The starting design is a nanobody directed at a BMC circularly permuted domain-containing protein from the Terrabacteria group, and the model cannot place it on that target with any confidence. Nothing here was tested at the bench: all structures and all effects on binding are computed.

The target sequence is: MECRIIKSPGEGTLAILNRRKGSGPRAELDAPDAIGLVQGKLIEMVCAADIAEKAVGVTVEDIRGSCPQNMIMLAIFGDTASVLAAIEEIKRREKNKEW

The starting nanobody is: QVQLVETGGGLVQPGGSLRLSCTASGFISDFDWMRWVRQAPGKGLEWLSGISKDGTSTTYADSVKGRFTISRDNAKNTLYLQMNSLQPDDTAVYFCAALEVPGVVDLDDPDKKWYWGQGTQVTVSS

Backbone model:
């Protein structure tokens, strides 16, 4: 499972992700301080989304590919500390096989 | 080059308490995340606790939740781990680690992106 964080994302970066969000334009909010990106098997990304939401105050979104029904990546939006905490908890559970 | 140094380890009886400290050659306020990790004899690394830059977000492994408390004092440039109710299976070398996020960071292998201390030994024995 691959994880990245983008701190202080640029306007174009946000636009790329916003066009592919599963929740659509109504979830558009103020620019986040950071974006966490998680990519792996679908089951892994769904579990990671639940862990992130329960661990800390972040917003989770599916990112869709060319087929609109196909989730290709998880996005986690929030401040830098919250996104790091969410990813840290996801990776801790993966390493310890607690999911 | 940032260097981290842990102190406060030692020998303690079961049920006892220790407080570990971690200091940096630079400012700990520059790190976006800090954490404590331990390695028991003959075992791999076990992540214990993490704390955000401003101290508002903390995480704990289930094995230490309720017994250990992570904290930081940026004015004293020190990260702490308060360890209570220590048991023999808490015997390990304890490390602090720090992460800086200068833009986009790959988080898949935190050992490659983290600064690490040398470790301090904690031994819990009668």
């Amino acid at each position: 499972m691959e994880c990245r964080i983008i701190k202080s994302p640029g306007e174009g970066t946000l636009a790329i992700l916003n066009r592919r969000k599963g929740s659509g334009p109504r979830a558009e909010l103020d620019a986040p301080d950071a974006i966490g990106l998680v990519q792996g098997k679908l089951i892994e990304m769904v579990c990671a989304a639940d862990i992130a939401e329960k661990a800390v105050g972040v917003t989770v979104e599916d990112i869709r590919g060319s087929c609109p029904q196909n989730m290709i990546m998880l996005a986690i939006f929030g401040d830098t500390a919250s996104v790091l905490a969410a990813i840290e908890e996801i990776k801790r559970r993966e390493k310890n096989k607690e999911w | 080059q940032v260097q981290l140094v842990e102190t406060g380890g030692g020998l303690v009886q079961p049920g006892g308490s220790l407080r570990l400290s971690c200091t940096a050659s630079g400012f700990i306020s520059d790190f976006d995340w800090m954490r404590w990790v331990r390695q028991a004899p003959g075992k791999g690394l076990e992540w214990l606790s993490g704390i955000s830059k401003d101290g508002t977000s903390t995480t704990y492994a289930d094995s230490v939740k309720g017994r250990f408390t992570i904290s930081r004092d940026n004015a004293k440039n020190t990260l702490y781990l308060q360890m209570n109710s220590l048991q023999p299976d808490d015997t390990a070398v304890y490390f602090c680690a720090a992460l800086e996020v200068p833009g986009v960071v790959d988080l898949d292998d935190p050992d490659k992106k983290w600064y690490w201390g040398q470790g301090t030994q904690v031994t819990v024995s009668s």

Residues are numbered sequentially along each chain, not by an antibody scheme. Each mutant is made from the running best and compared with it.

D108E, in CDR3, is predicted to diminish binding. The change lengthens the side chain and keeps its negative charge. Neither version settles into a reliable pose, so contacts cannot explain the difference.

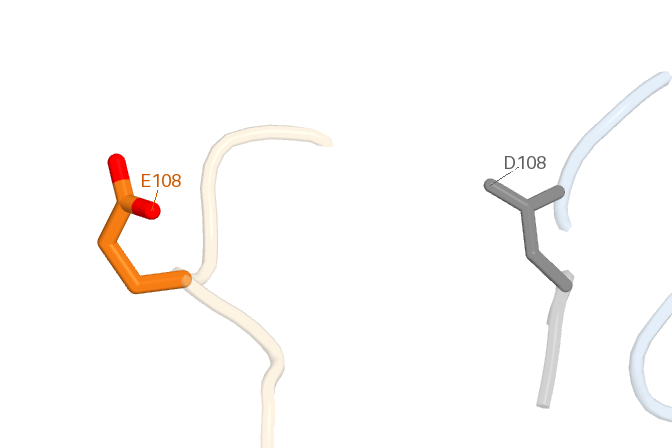
D108E, with the old binder laid onto the new pose, the old side chain gray and the new one orange; target residues, blue in close-ups, are too distant to appear here. The close-ups each come from a single predicted structure, whose polar contacts are dashed; a bond that most other predictions lack is treated as absent in the text.

D108T is predicted to boost binding greatly and becomes the running best. The previously unplaced nanobody now has a defined pose, with Thr108 against the target's Glu2. It hydrogen bonds to the backbone of target Cys3 through both its main chain and its side chain, and also to Arg4, with a backbone hydrogen bond linking it to Lys91. A small, neutral hydroxyl probably suits this strand edge better than a carboxylate, which Glu2 could repel.

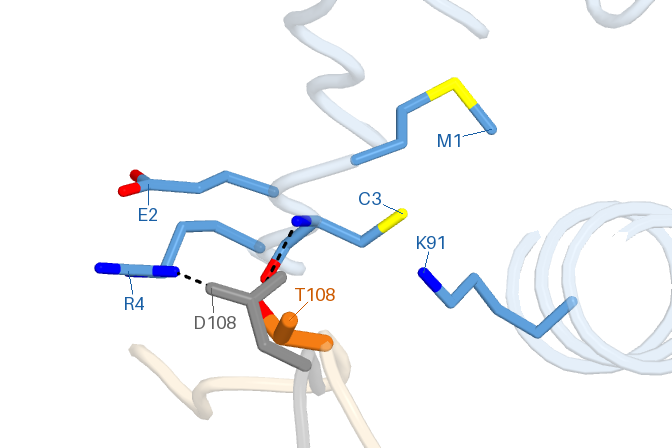
D108T beside target Met1, Glu2, Cys3, Arg4 and Lys91.

With W33D, in CDR1, the modelled interaction gets much weaker. Trp33 rests on the target's helical Ala81 and Leu84, whereas the aspartate mutant has no dependable pose. A short, charged group is presumably a poor cover for this nonpolar patch.

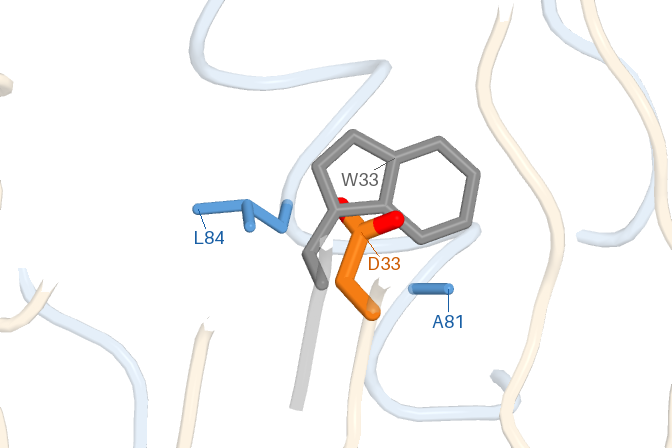
W33D with target Ala81 and Leu84.

Predicted binding is sharply reduced by D111S. Asp111 in CDR3 forms a salt bridge with target Lys95, and with serine the nanobody's placement becomes uncertain. Losing the negative charge near that lysine is a likely cause.

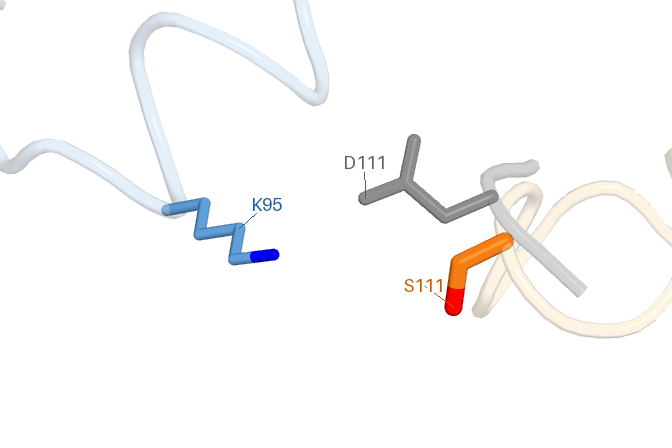
D111S and target Lys95.

The G103Q mutant is predicted to bind worse. Gly103 in CDR3 hydrogen bonds to target Lys7, backbone to backbone, and glutamine leaves no convincing pose. Since glutamine could make the same bond in principle, the loop may need glycine's flexibility or small size.

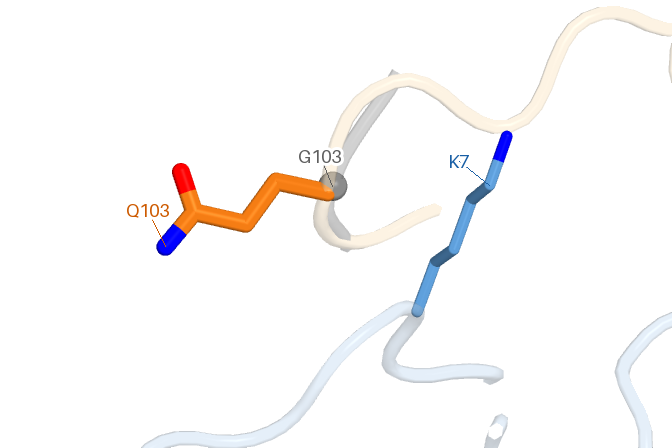
G103Q and target Lys7.

D111F is predicted to destabilize the complex severely. The salt bridge to target Lys95 goes, and so does any clear docking arrangement. Phenylalanine puts an uncharged ring where the target seems to prefer an acid.

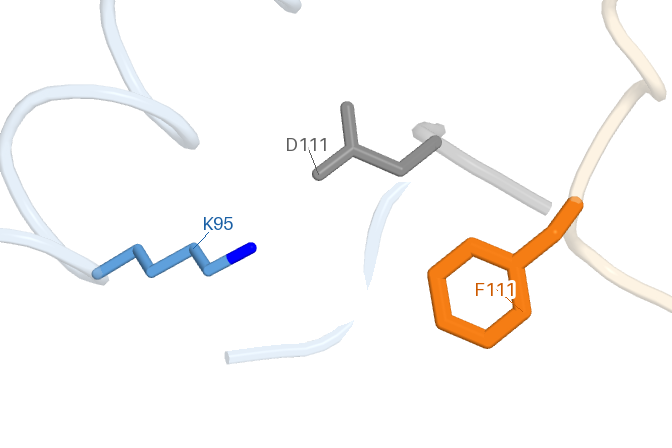
D111F laid onto the earlier design's pose, with target Lys95.

For D106I, predicted binding is greatly reduced. Asp106 in CDR3 lies against target Arg4 and forms a salt bridge with it, while the isoleucine mutant cannot be placed reliably. Nonpolar bulk apparently cannot stand in for that charge pairing.

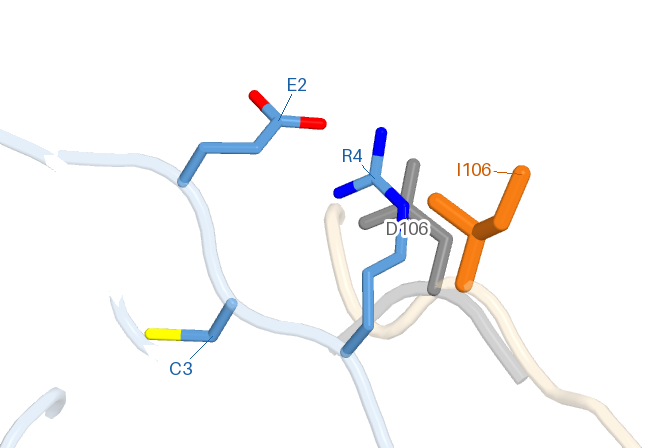
D106I with target Glu2, Cys3 and Arg4.

S57I, in CDR2, makes the modelled interaction much stronger and is carried forward. Serine only grazes target Ala81, but isoleucine sits against both Ala81 and Ser82, plausibly burying more of the helix. Nearby contacts shift too: the nanobody's Trp33 trades target Ala81 for Ala85, framework Trp47 meets target Arg92, and Leu99 eases off target Leu84. The benefit may partly reflect this reseating.

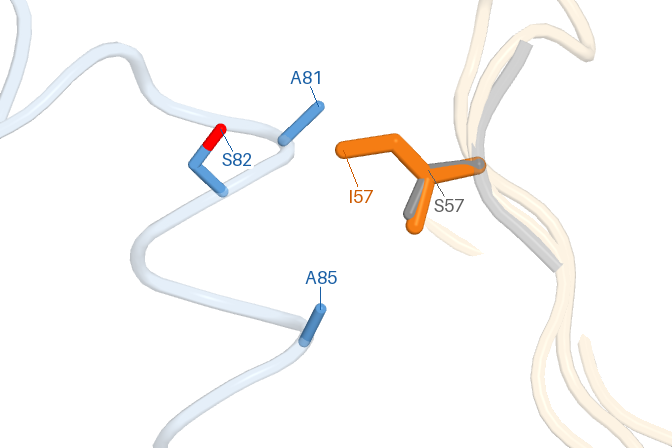
S57I, with the old binder laid onto the new pose, beside target Ala81, Ser82 and Ala85.

K53R leaves predicted binding essentially unchanged, and Lys53 stays. Either residue at this CDR2 position puts a positive charge near target Lys7, so any repulsion presumably persists.

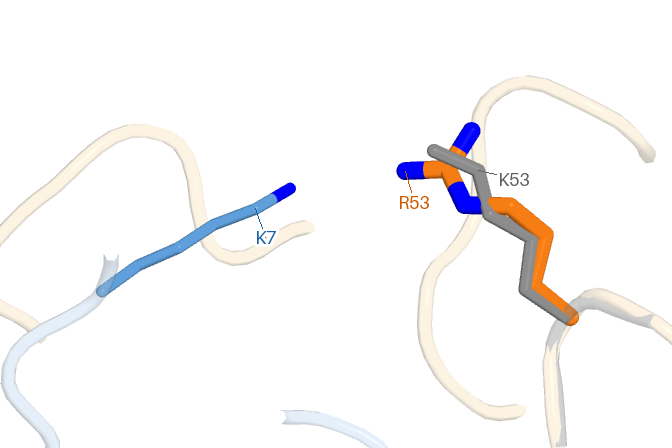
K53R and target Lys7.

W114Y is predicted to stabilize the complex and joins the running best. Tryptophan at this CDR3 position leans on target Glu88. Tyrosine keeps that contact and adds a hydrogen bond, suggesting that its hydroxyl is well placed to donate to the carboxylate.

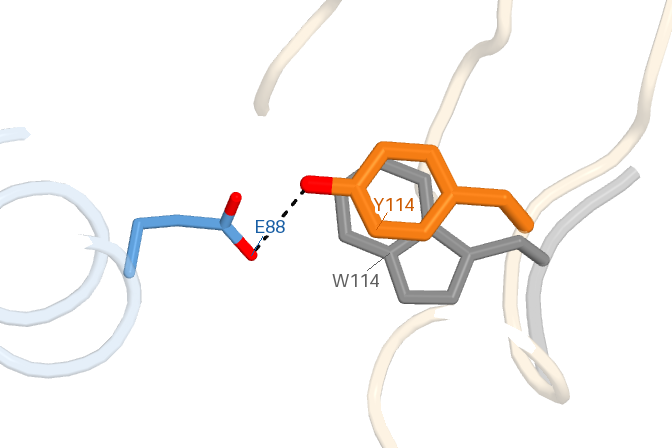
W114Y and target Glu88.

The S52R mutant is predicted to bind far worse. Ser52 in CDR2 just brushes target Ala81. Arginine makes fuller contact there, but the nanobody's Ile57 loses its hold on Ala81 and Ser82. Although Trp33 and Leu99 regain target Ala81 and Leu84, respectively, the long side chain seems to displace a more useful neighbor.

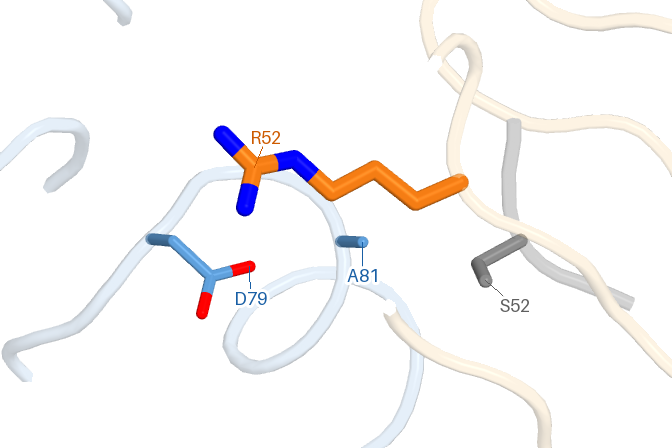
S52R with target Asp79 and Ala81.

T108N is predicted to diminish binding. Asparagine keeps the contact with target Glu2, the side-chain bond to the Cys3 backbone and the link to Lys91, but loses the main-chain pairing with Cys3 and the bond to Arg4. Elsewhere, the nanobody's Trp33 trades target Leu84 for Ala81, and its Leu99 picks up Leu84. The longer amide probably fits the strand edge less neatly than a hydroxyl.

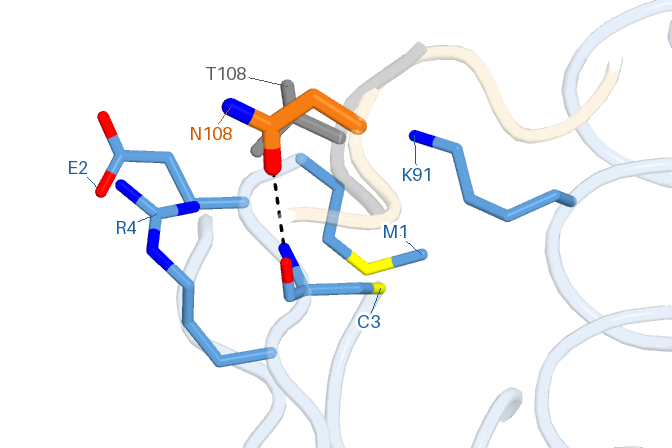
T108N among target Met1, Glu2, Cys3, Arg4 and Lys91.

With T108S, predicted binding is about the same, so threonine stays. Serine preserves the hydrogen bonds to target Cys3, Arg4 and Lys91. It gives up the packing against Glu2, and the nanobody's Leu107 no longer nestles against Cys3. That suggests the hydroxyl matters more than threonine's methyl group.

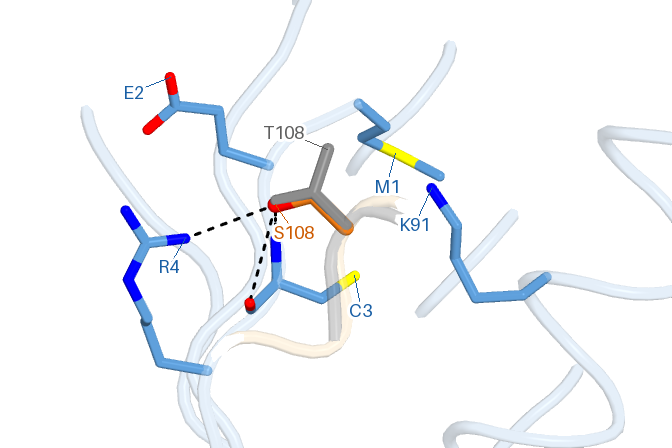
T108S among target Met1, Glu2, Cys3, Arg4 and Lys91.

The modelled interaction gets weaker with D32F. Asp32 in CDR1 forms a salt bridge with target Lys7 and touches Thr80, whereas phenylalanine finds no lasting partner. The nanobody's Val105 gains packing against target Ile5, and its Lys53 is no longer close to Lys7, but these shifts apparently do not repay the loss.

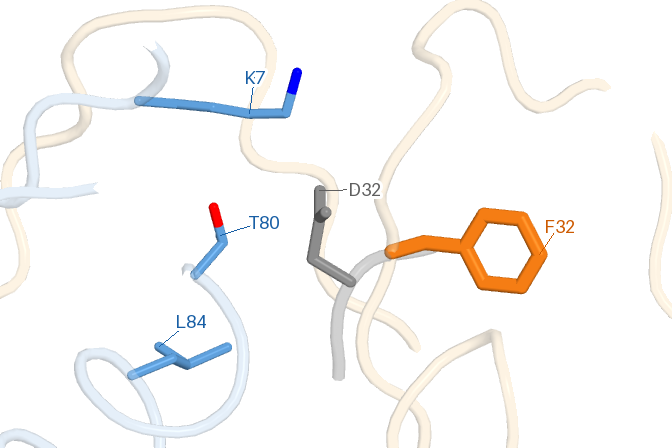
D32F with target Lys7, Thr80 and Leu84.

L107H is predicted to destabilize the complex greatly. Leu107 in CDR3 pairs its backbone with target Cys3 and tucks its side chain among Cys3, Ile5 and Ile87, where strand meets helix. With histidine no trustworthy pose emerges, probably because a polar ring fits this greasy site poorly.

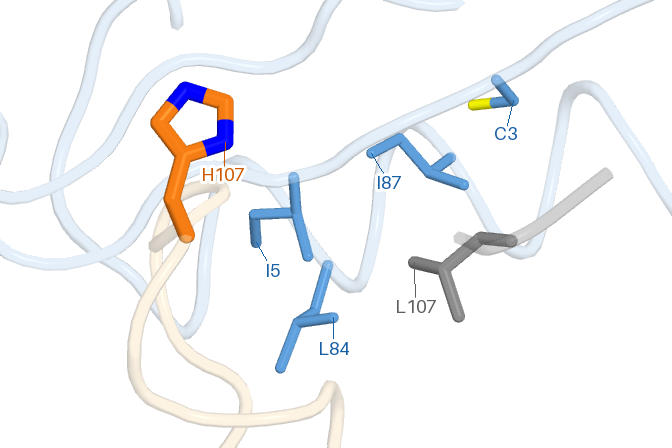
L107H laid onto the earlier design's pose, with target Cys3, Ile5, Leu84 and Ile87.

D111E has little effect on predicted binding and is not kept. Glutamate holds neither the salt bridge to target Lys95 nor any other steady contact, while the nanobody's Trp33 gains a hydrogen bond to target Glu88. A negative charge in the vicinity may be enough, or the new bond may compensate.

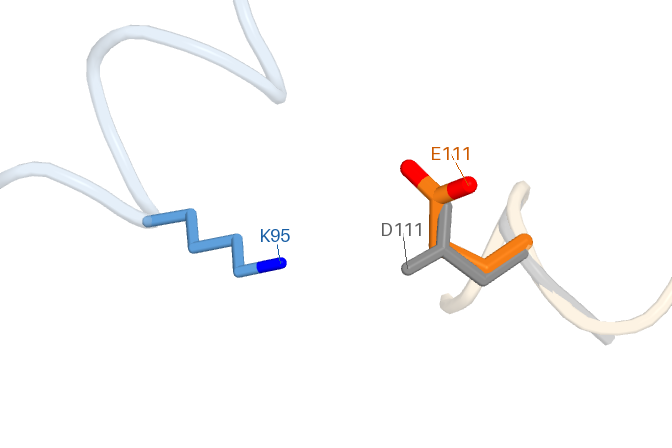
D111E and target Lys95.

Predicted binding is reduced with D111A. Alanine loses the bridge to target Lys95 and makes no stable contact in its place. Taken together, the changes at this position point to a preference for negative charge, though the contacts do not explain why alanine's setback is milder than serine's.

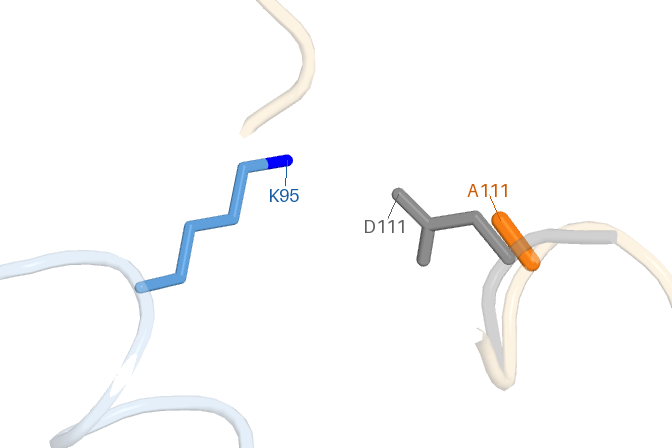
D111A and target Lys95.

L99K, in CDR3, is predicted to diminish binding steeply. Leucine skims target Leu84, and lysine skims Glu88 instead, without forming a salt bridge. Such faint contacts do not account for so large an effect, although burying a charge near the nanobody's own Arg35 could be costly.

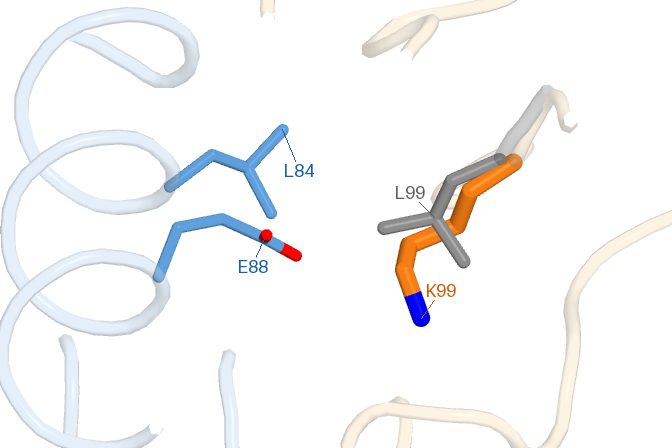
L99K with target Leu84 and Glu88.

S52W makes the modelled interaction much weaker. Where serine hardly reaches target Ala81, tryptophan presses on Thr80 and Ala81. The nanobody's Leu99 and Val105 gain packing against target Leu84 and Ile5, respectively, but its Val101 loses both and Trp33 loses target Ala85. As with arginine, bulk here appears to disturb the surrounding fit.

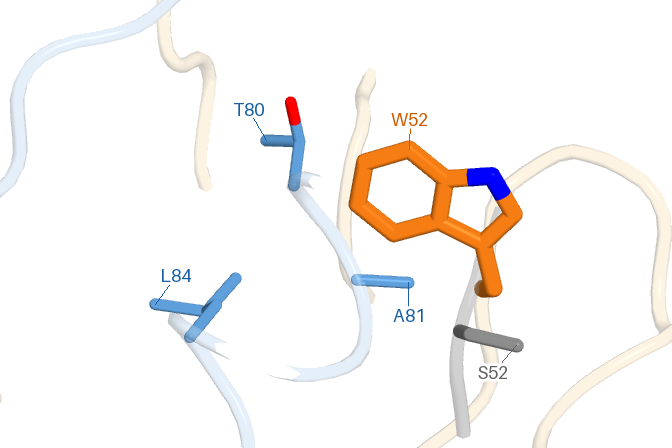
S52W with target Thr80, Ala81 and Leu84.

The best design overall carries D108T, S57I and W114Y. It is predicted to bind far better than the start, with a confidently modelled interface.

Its sequence is: QVQLVETGGGLVQPGGSLRLSCTASGFISDFDWMRWVRQAPGKGLEWLSGISKDGTITTYADSVKGRFTISRDNAKNTLYLQMNSLQPDDTAVYFCAALEVPGVVDLTDPDKKYYWGQGTQVTVSS

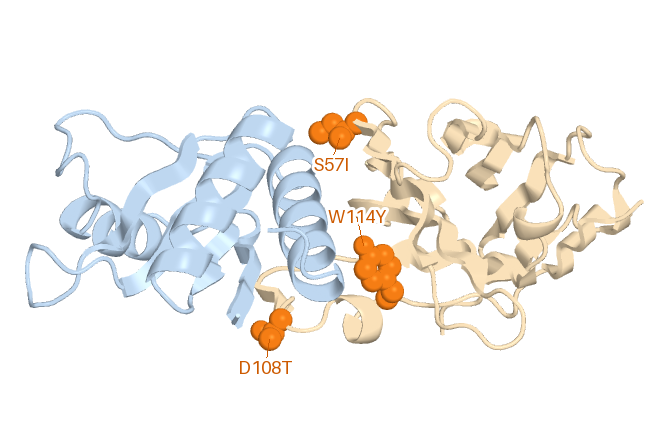
The whole final complex, with the target pale blue, the nanobody pale orange and the side chains changed by D108T, S57I and W114Y as orange spheres.

The predictions favor a binder whose CDR3 runs along the target's first strand, with Gly103, Val105 and Leu107 pairing backbone to backbone with target Lys7, Ile5 and Cys3. Along that loop they favor glycine at 103, an acid at 106 facing target Arg4, a hydrophobic leucine at 107, and a small hydroxyl side chain, threonine or serine, at 108.

On the target's helix, the predictions favor nonpolar cover from Trp33 and Ile57, and a hydrogen-bonding tyrosine at 114 against target Glu88, which also forms a salt bridge with the nanobody's Arg35. Acids at 32 and 111 complement target Lys7 and Lys95. The changes to avoid, by these predictions, are removing the charge at 32, 106 or 111, placing an acid or amide at 108, putting polar or charged groups at 33, 99 or 107, and enlarging Ser52, where added contact comes at the expense of other parts of the interface.